The target is a CdiI immunity protein domain-containing protein from Nocardioides, possibly a single domain of it, with the sequence: MPHSDSRNGATQNLKHLIVAYFYEAWDEYEYSSWEEAVDDFVRRSPDMAPLVPSEIDTVLAEDQSDSELDDHLVSFGFSYSPPEGDRAWLLAVRDRIVEQRADA

The starting binder is a nanobody with the sequence: QVQLVESGGGLVQAGGSLRLSCAASRSIFRRSVMGWYRQAPGKQRELVADITPGGITNYADSVKGRFTIARDNAKNTAYLQMNSLKPEDTAVYYCNAKRLFGPGGDLWGQGTQVTVSS

In silico complex, binder last:
Amino acid sequence: MPHSDSRNGATQNLKHLIVAYFYEAWDEYEYSSWEEAVDDFVRRSPDMAPLVPSEIDTVLAEDQSDSELDDHLVSFGFSYSPPEGDRAWLLAVRDRIVEQRADA
Amino acid sequence: QVQLVESGGGLVQAGGSLRLSCAASRSIFRRSVMGWYRQAPGKQRELVADITPGGITNYADSVKGRFTIARDNAKNTAYLQMNSLKPEDTAVYYCNAKRLFGPGGDLWGQGTQVTVSS
């Protein structure tokens, strides 16, 4: 996976969302739901958030098995375990970001 | 039903070492910040160390340089290596698995007693 031009941009904005908003600090977490965290990401990161929906599509297309997807998200430090499963959750995140941009 | 299984506590003389282990199911372990807390009689439970799924560690000041937390993702087990133990380290040590979003989102072990004699 490592490469001399290692800034492949294929999932960097999704990775940022997960690293910054879904990595739990035991004493400072400020959101009560994943929706709240995603909404705050959209508000605070107008340059990154519009790129996340296509990155989610890329990840879901590349990680065809649930095990592959699980390993991929864990490699970002993902600390949330969605009750609906990772795939459904990522689709919900994608849809939420798209809907907020449309409503803006 | 117990979801986190601690082991490795016991009685040790000051200056000695112990290694605590905390085993969990894959589904709990892989998405959790794993941690150790301790509670001495009459005191509040305090964080000792934790480690993120990606391997970032944090330590209480009182244990830095003496304790090391690690995770083995293949075995779904977290370890706390406790070196240079002092009588002040005497406490019940609790394994913790912290996941985001949910009522009482933390999972806790039963606790294991660590007693450091002088």
């Amino acid at each position: 996976m490592p490469h001399s031009d290692s800034r492949n941009g294929a999932t960097q904005n999704l990775k940022h969302l997960i690293v910054a908003y879904f990595y739990e600090a035991w004493d400072e977490y400020e959101y009560s739901s994943w929706e709240e965290a995603v909404d705050d990401f959209v508000r605070r990161s107008p340059d990154m958030a519009p790129l996340v929906p296509s990155e989610i599509d890329t990840v879901l297309a590349e990680d065809q098995s649930d095990s592959e997807l699980d390993d991929h998200l864990v490699s970002f430090g993902f600390s949330y375990s969605p009750p609906e499963g990772d795939r459904a959750w990522l689709l919900a995140v994608r849809d939420r970001i798209v809907e907020q941009r449309a409503d803006a | 039903q117990v979801q986190l299984v601690e082991s490795g506590g016991g009685l040790v003389q000051a200056g000695g070492s112990l290694r605590l282990s905390c085993a969990a199911s894959r589904s709990i372990f892989r998405r959790s910040v794993m941690g150790w807390y301790r509670q001495a009689p009459g005191k509040q439970r305090e964080l000792v160390a934790d480690i993120t799924p990606g391997g970032i560690t944090n330590y209480a000041d009182s244990v830095k340089g003496r304790f090391t937390i690690a995770r083995d993702n293949a075995k779904n087990t977290a370890y706390l290596q406790m070196n240079s133990l002092k009588p002040e380290d005497t406490a019940v040590y609790y394994c913790n698995a912290k996941r985001l979003f949910g009522p009482g989102g933390d999972l806790w072990g039963q606790g294991t007693q660590v007693t450091v004699s002088s």

The target site includes a loop stretch from Y21 to S33, rich in aromatic residues, and another from G77 to P83. Helices contribute W34, L73, V74 and the acidic D70, D71 and D86. Residues are numbered sequentially along each chain, with no antibody numbering scheme.

All structures and outcomes here are predictions from a structural model and have not been verified by experiment. Each design is made from, and compared with, the best one so far, called the template. The first template is the starting nanobody, which the model cannot place reliably on the target.

## Design 1: positions 99 and 100

Two replacements in CDR3, R to Q at position 99 and L to V at position 100, improve predicted binding. The nanobody now adopts a defined pose. Its Q99 lies against target S79, Y80 and S81, and hydrogen-bonds to S81, including its backbone. Its V100 packs against target F22 and S79 and forms a main-chain hydrogen bond with S79.

Glutamine's amide can both donate and accept hydrogen bonds, which plausibly suits this serine-rich loop, although the two replacements are not separated here. This design becomes the template.

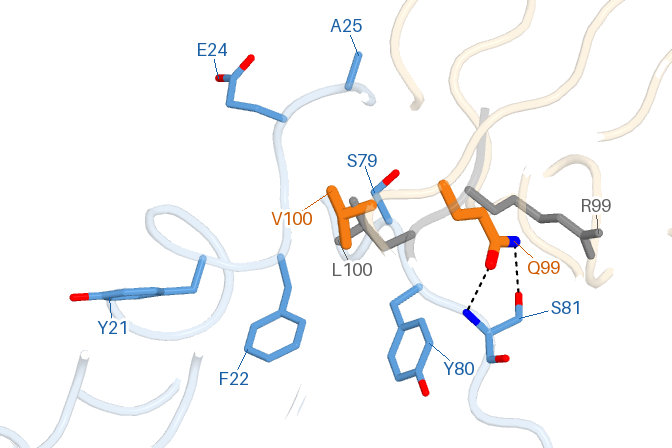
R to Q at 99 and L to V at 100 near target F22, S79, Y80 and S81, with old side chains gray, new ones orange and target residues blue. These views use one predicted model apiece and draw its polar contacts as dashes; the text follows the consensus of the predictions, so the two can differ.

## Design 2: positions 98 and 102

K to N at position 98, with G to P at position 102, is strongly disfavored by the calculation. In the template, binder K98 rests on target W26 and binder G102 only grazes Y80. The new design has no reliable pose. Asparagine may be too short to reach the tryptophan, or proline may forbid a CDR3 conformation that glycine allows.

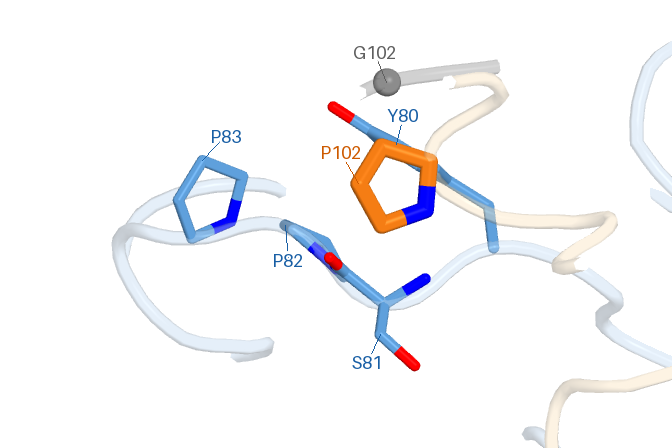
G to P at 102, overlaid on the template's pose, near target Y80, S81, P82 and P83.

## Design 3: positions 31 and 99

With R to L at position 31 and Q to H at position 99, predicted affinity is much lower. The template's R31, in CDR1, forms salt bridges with target D70 and D86, packs against F78 and S79, and hydrogen-bonds to S79 and the Y80 backbone. Leucine has neither charge nor a polar group, and histidine may not reproduce the bonds from glutamine to target S81. Either change could explain why the model no longer settles on a pose.

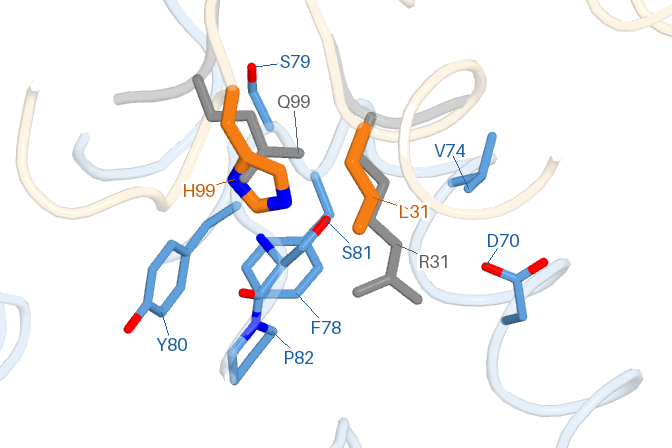
R to L at 31 and Q to H at 99, overlaid on the template's pose, near target D70, F78, S79, Y80 and S81.

## Design 4: position 101

Replacing F with L at position 101 reduces predicted binding. The binder's phenylalanine sits among target F22, Y29, Y31, S33, W34, A37 and Y80, a largely aromatic pocket. With leucine, the placement becomes uncertain. Hydrophobicity alone appears insufficient, perhaps because a shorter, branched side chain fills the pocket poorly.

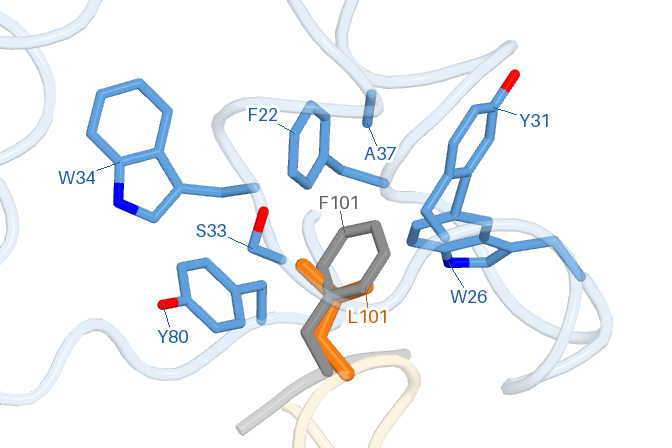
F to L at 101 among target F22, Y31, W34 and Y80.

## Design 5: position 53

P to K at position 53, in CDR2, is favored by the calculation. The proline makes only glancing contact with target S79. Lysine hydrogen-bonds to S79 and to the backbone of target Y23 and G77, linking both loop stretches. Its long chain and terminal ammonium group are well suited to reaching backbone carbonyls.

These bonds probably outweigh the packing lost between binder K98 and target W26, and between binder F101 and target Y29. This design becomes the template.

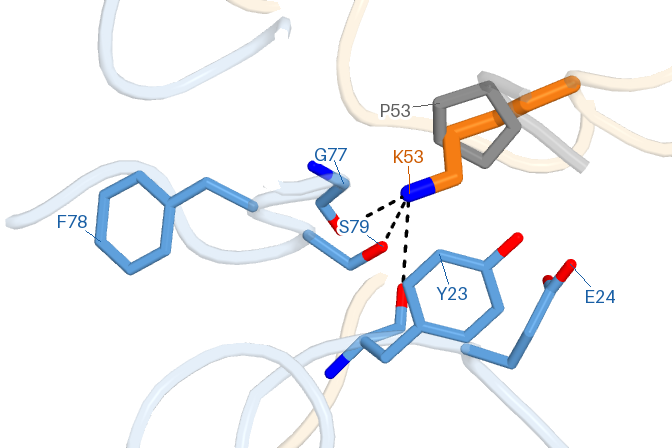
P to K at 53 beside target Y23, G77 and S79.

## Design 6: positions 31 and 103

Predicted binding is greatly reduced by R to G at position 31 together with P to L at position 103. No dependable pose remains. Glycine removes the side chain that pairs with target D70 and D86, whereas the template's P103 has no consistent contact to lose. The arginine is the likelier cause, though losing proline could also alter the shape of CDR3.

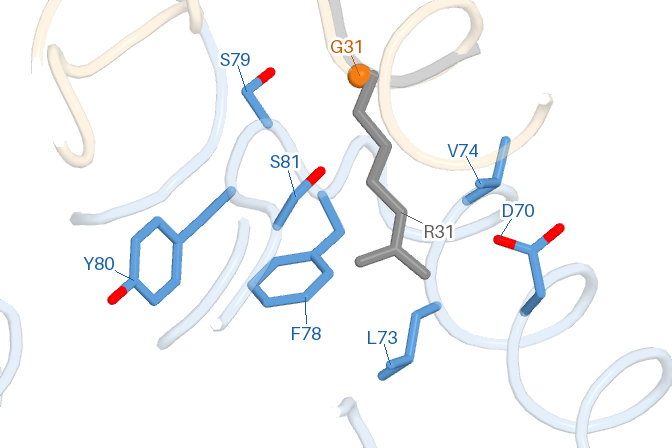
R to G at 31, overlaid on the template's pose, near target D70, F78, S79 and Y80.

## Design 7: positions 30 and 53

The calculation strongly disfavors R to Y at position 30 combined with K to V at position 53. The template's R30 forms salt bridges with target D70 and D71 and lies against V74. Tyrosine cannot supply that charge, and valine cannot make the side-chain hydrogen bonds of binder K53. Polar contacts are removed in both CDR1 and CDR2, and the uncertain pose that results cannot be assigned to either alone.

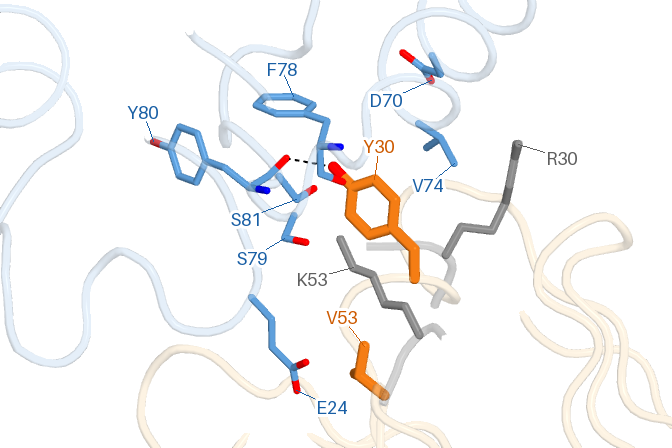
R to Y at 30 and K to V at 53 near target E24, D70, V74 and S79.

## Design 8: position 100

V to L at position 100 leaves predicted binding essentially unchanged. Leucine keeps the packing against target F22 and S79 and extends to A25 and Y29, while binder K53 gains contact with target E24. However, the main-chain bond to S79 is no longer seen, and binder Q99 loses its packing on target Y80. Gains and losses seem to balance, and the template keeps valine.

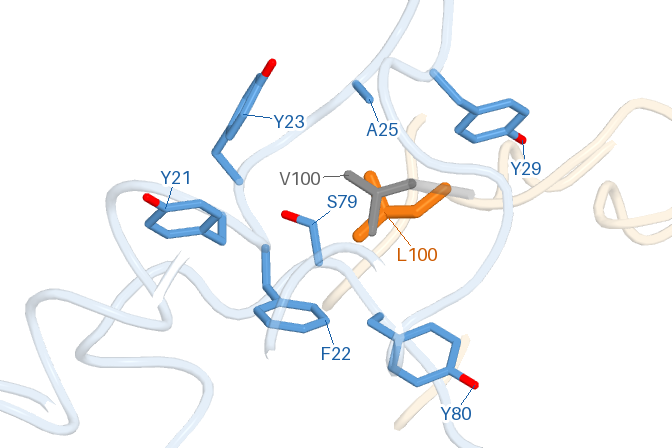
V to L at 100 near target F22, A25, Y29 and S79.

## Design 9: positions 30 and 98

R to K at position 30 and K to M at position 98 give a much lower predicted affinity. The model finds no convincing pose. Lysine preserves the charge at 30, but may span target D70 and D71 less well than arginine's broad guanidinium group. Methionine removes the charge at 98, where the template's lysine touches target A25. These contacts do not clearly explain so large a loss.

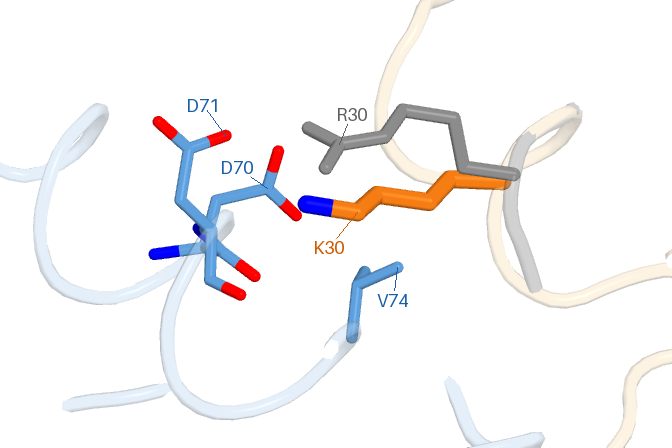
R to K at 30, overlaid on the template's pose, near target D70, D71 and V74.

## Design 10: position 101

With F to M at position 101, predicted affinity stays about the same. Methionine retains contact with target F22, Y31, S33, W34 and Y80 but not A37. Binder K53 adds packing on target E24, and binder V100 on target Y23. An aromatic ring is apparently not required: a long, flexible side chain may adapt to the pocket where leucine does not. The template keeps phenylalanine.

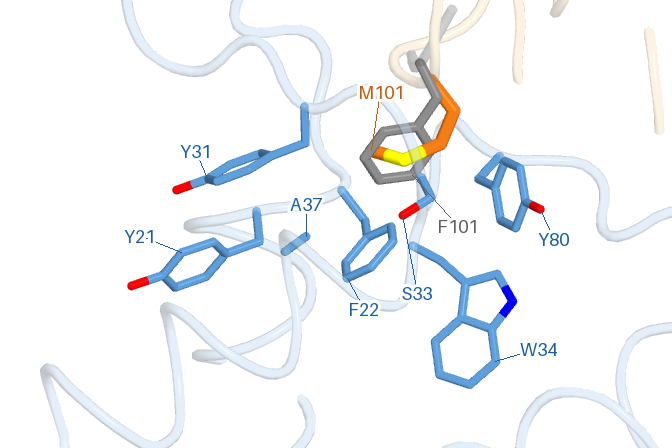
F to M at 101 among target F22, Y31, W34 and Y80.

## Design 11: position 101

F to Y at position 101 is neither favored nor disfavored by the calculation. Tyrosine preserves the ring's packing and adds a hydrogen bond to the backbone of target Y21. Binder T52 and K53 also gain contacts with target E24. The additions bring no net benefit, possibly because burying a hydroxyl costs about as much as its bond returns. The template is retained.

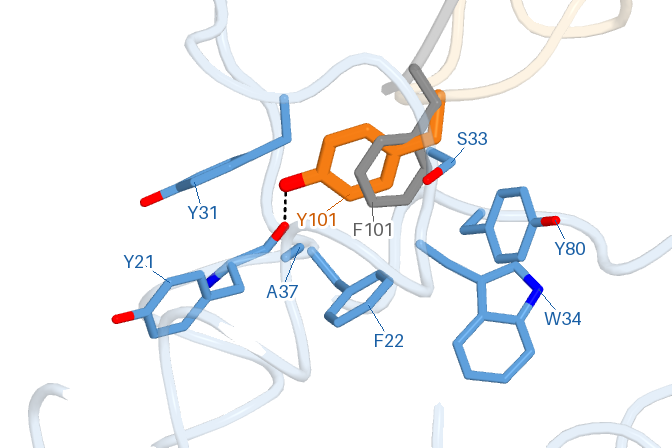
F to Y at 101 near target Y21, F22, W34 and Y80.

## Design 12: position 31

R to Y at position 31 sharply reduces predicted binding. This replacement alone leaves the nanobody without a reliable pose. Tyrosine offers bulk and a hydrogen-bonding group, but cannot form arginine's salt bridges with target D70 and D86. Together with the leucine and glycine designs, this suggests that the position needs a long, positively charged side chain.

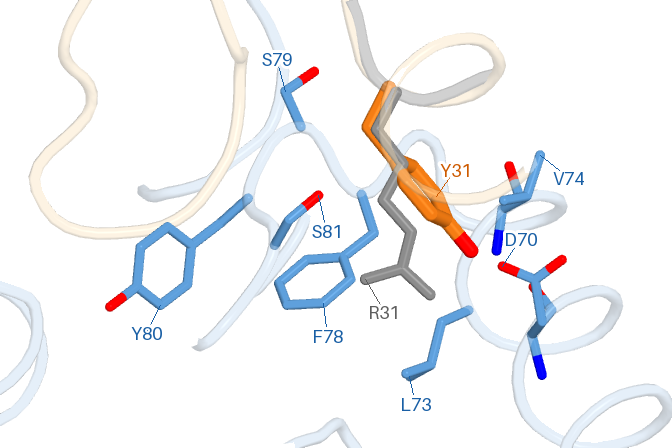
R to Y at 31, overlaid on the template's pose, near target D70, F78, S79 and Y80.

## Design 13: positions 31 and 98

When R to Y at position 31 is paired with K to D at position 98, predicted affinity is again far lower. The pose is again undetermined. Aspartate puts a negative charge where lysine touched target A25, close to E24, which may be unfavorable. Since tyrosine at 31 causes a large loss by itself, this design says little about position 98.

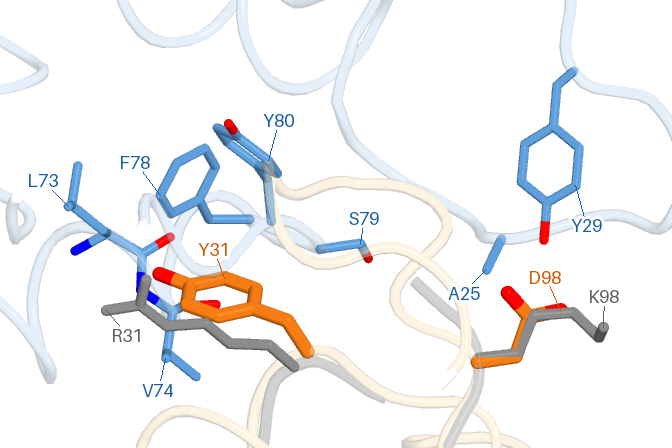
R to Y at 31 and K to D at 98, overlaid on the template's pose, near target A25, Y29, F78 and S79.

## Design 14: positions 30 and 101

R to A at position 30, with F to I at position 101, is disfavored by the calculation. Here a pose survives. Alanine still touches target V74, but the salt bridges from this position to D70 and D71 are gone. Isoleucine packs against target F22, S33, W34 and Y80 while losing Y31 and A37.

Binder G102 gains a main-chain bond with target Y31, and binder K53 touches target E24, apparently without making up the difference. Either replacement may contribute to the loss, but the pose can form without arginine at 30.

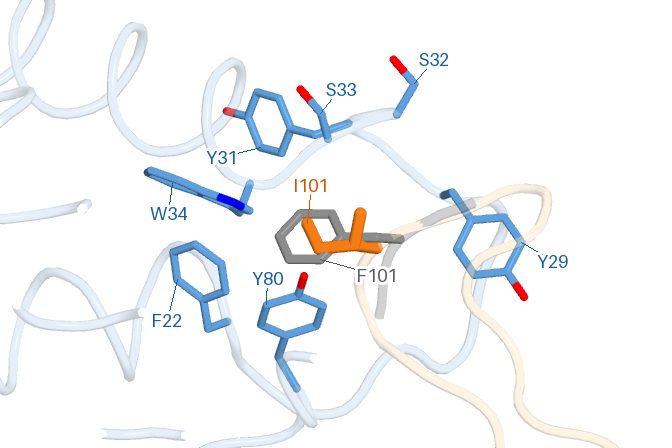
F to I at 101 among target F22, Y31, W34 and Y80.

## Design 15: positions 100 and 104

Predicted affinity is higher with V to L at position 100 and G to F at position 104. The glycine has no consistent target contact, whereas phenylalanine packs against target S81 and P83. Leucine adds target Y29 and this time keeps the main-chain bond to S79. Binder T52 and K53 gain contacts with target E24, while binder F101 loses target Y31.

Because leucine alone is neutral in design 8, the gain probably comes from the new ring, a good partner for proline's nonpolar surface, though the replacements may cooperate. This design becomes the template.

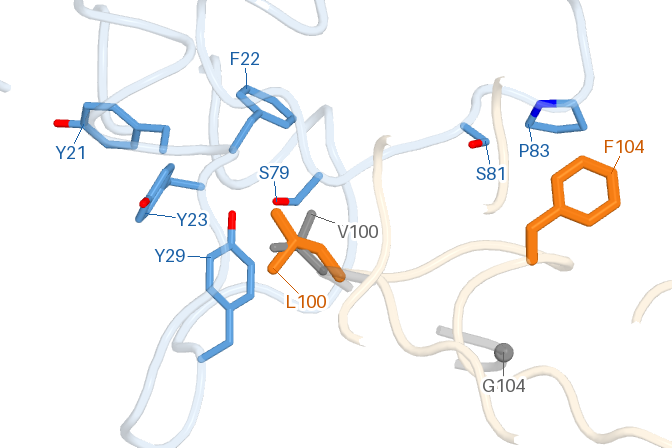
V to L at 100 and G to F at 104 near target F22, Y29, S79, S81 and P83.

## Design 16: positions 53 and 99

K to P at position 53 and Q to R at position 99 lower predicted affinity substantially. Both restore starting residues, and the model again fails to place the nanobody reliably. Proline cannot make the lysine's hydrogen bonds, here to target E24, G77, F78 and S79. Arginine may not fit where glutamine bonds to target S81. Design 1 holds a pose with proline at 53, which points toward position 99 without isolating it.

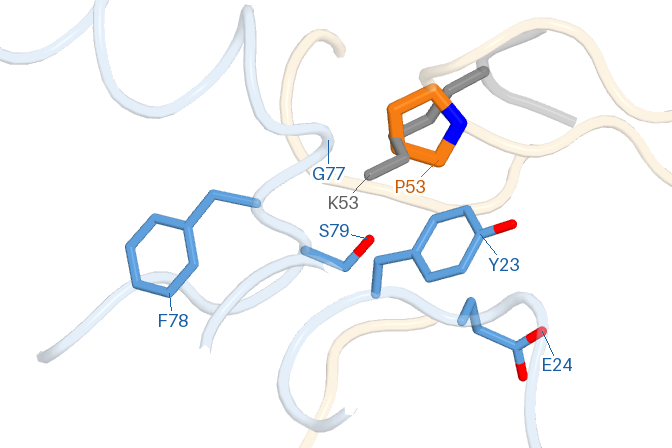
K to P at 53, overlaid on the template's pose, near target E24, G77, F78 and S79.

## What the predictions favor

The best design overall is design 15, with the sequence: QVQLVESGGGLVQAGGSLRLSCAASRSIFRRSVMGWYRQAPGKQRELVADITKGGITNYADSVKGRFTIARDNAKNTAYLQMNSLKPEDTAVYYCNAKQLFGPFGDLWGQGTQVTVSS

It differs from the start by P to K at position 53, R to Q at position 99 and G to F at position 104. Its predicted binding is much improved, and the modelled interface is moderately confident.

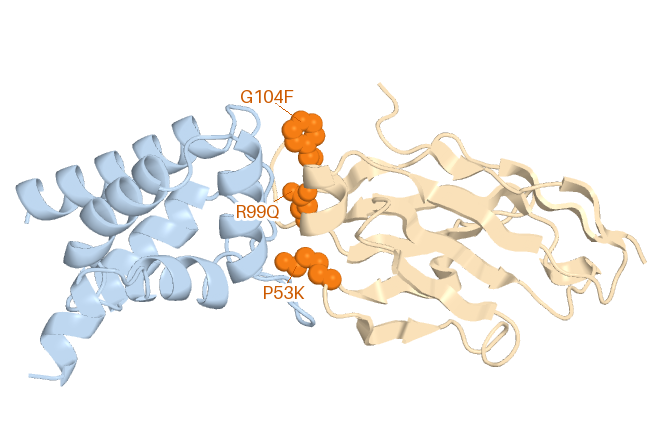
The final complex, with the target pale blue, the binder pale orange and side chains that differ from the start as orange spheres.

The predictions favor arginines in CDR1 facing the target's acidic residues. Binder R31 pairs with D70 and D86 and has the clearest support. Binder R30 and the untested R26 pair with D70 and D71. Around target S79, the model favors hydrogen-bonding side chains that reach the backbone, with lysine at binder position 53 and glutamine at 99.

CDR3 supplies most of the nonpolar packing. Valine or leucine serves at 100, and phenylalanine, tyrosine or methionine at 101 fills the pocket lined by target F22, W34 and Y80. Phenylalanine at 104 appears to add useful contact with target P83.

The calculations argue against uncharged residues at 31, leucine at 101 and proline at 53. Replacements at 30, 98, 99, 102 and 103 that appear in disfavored designs also call for caution, although none is tested alone.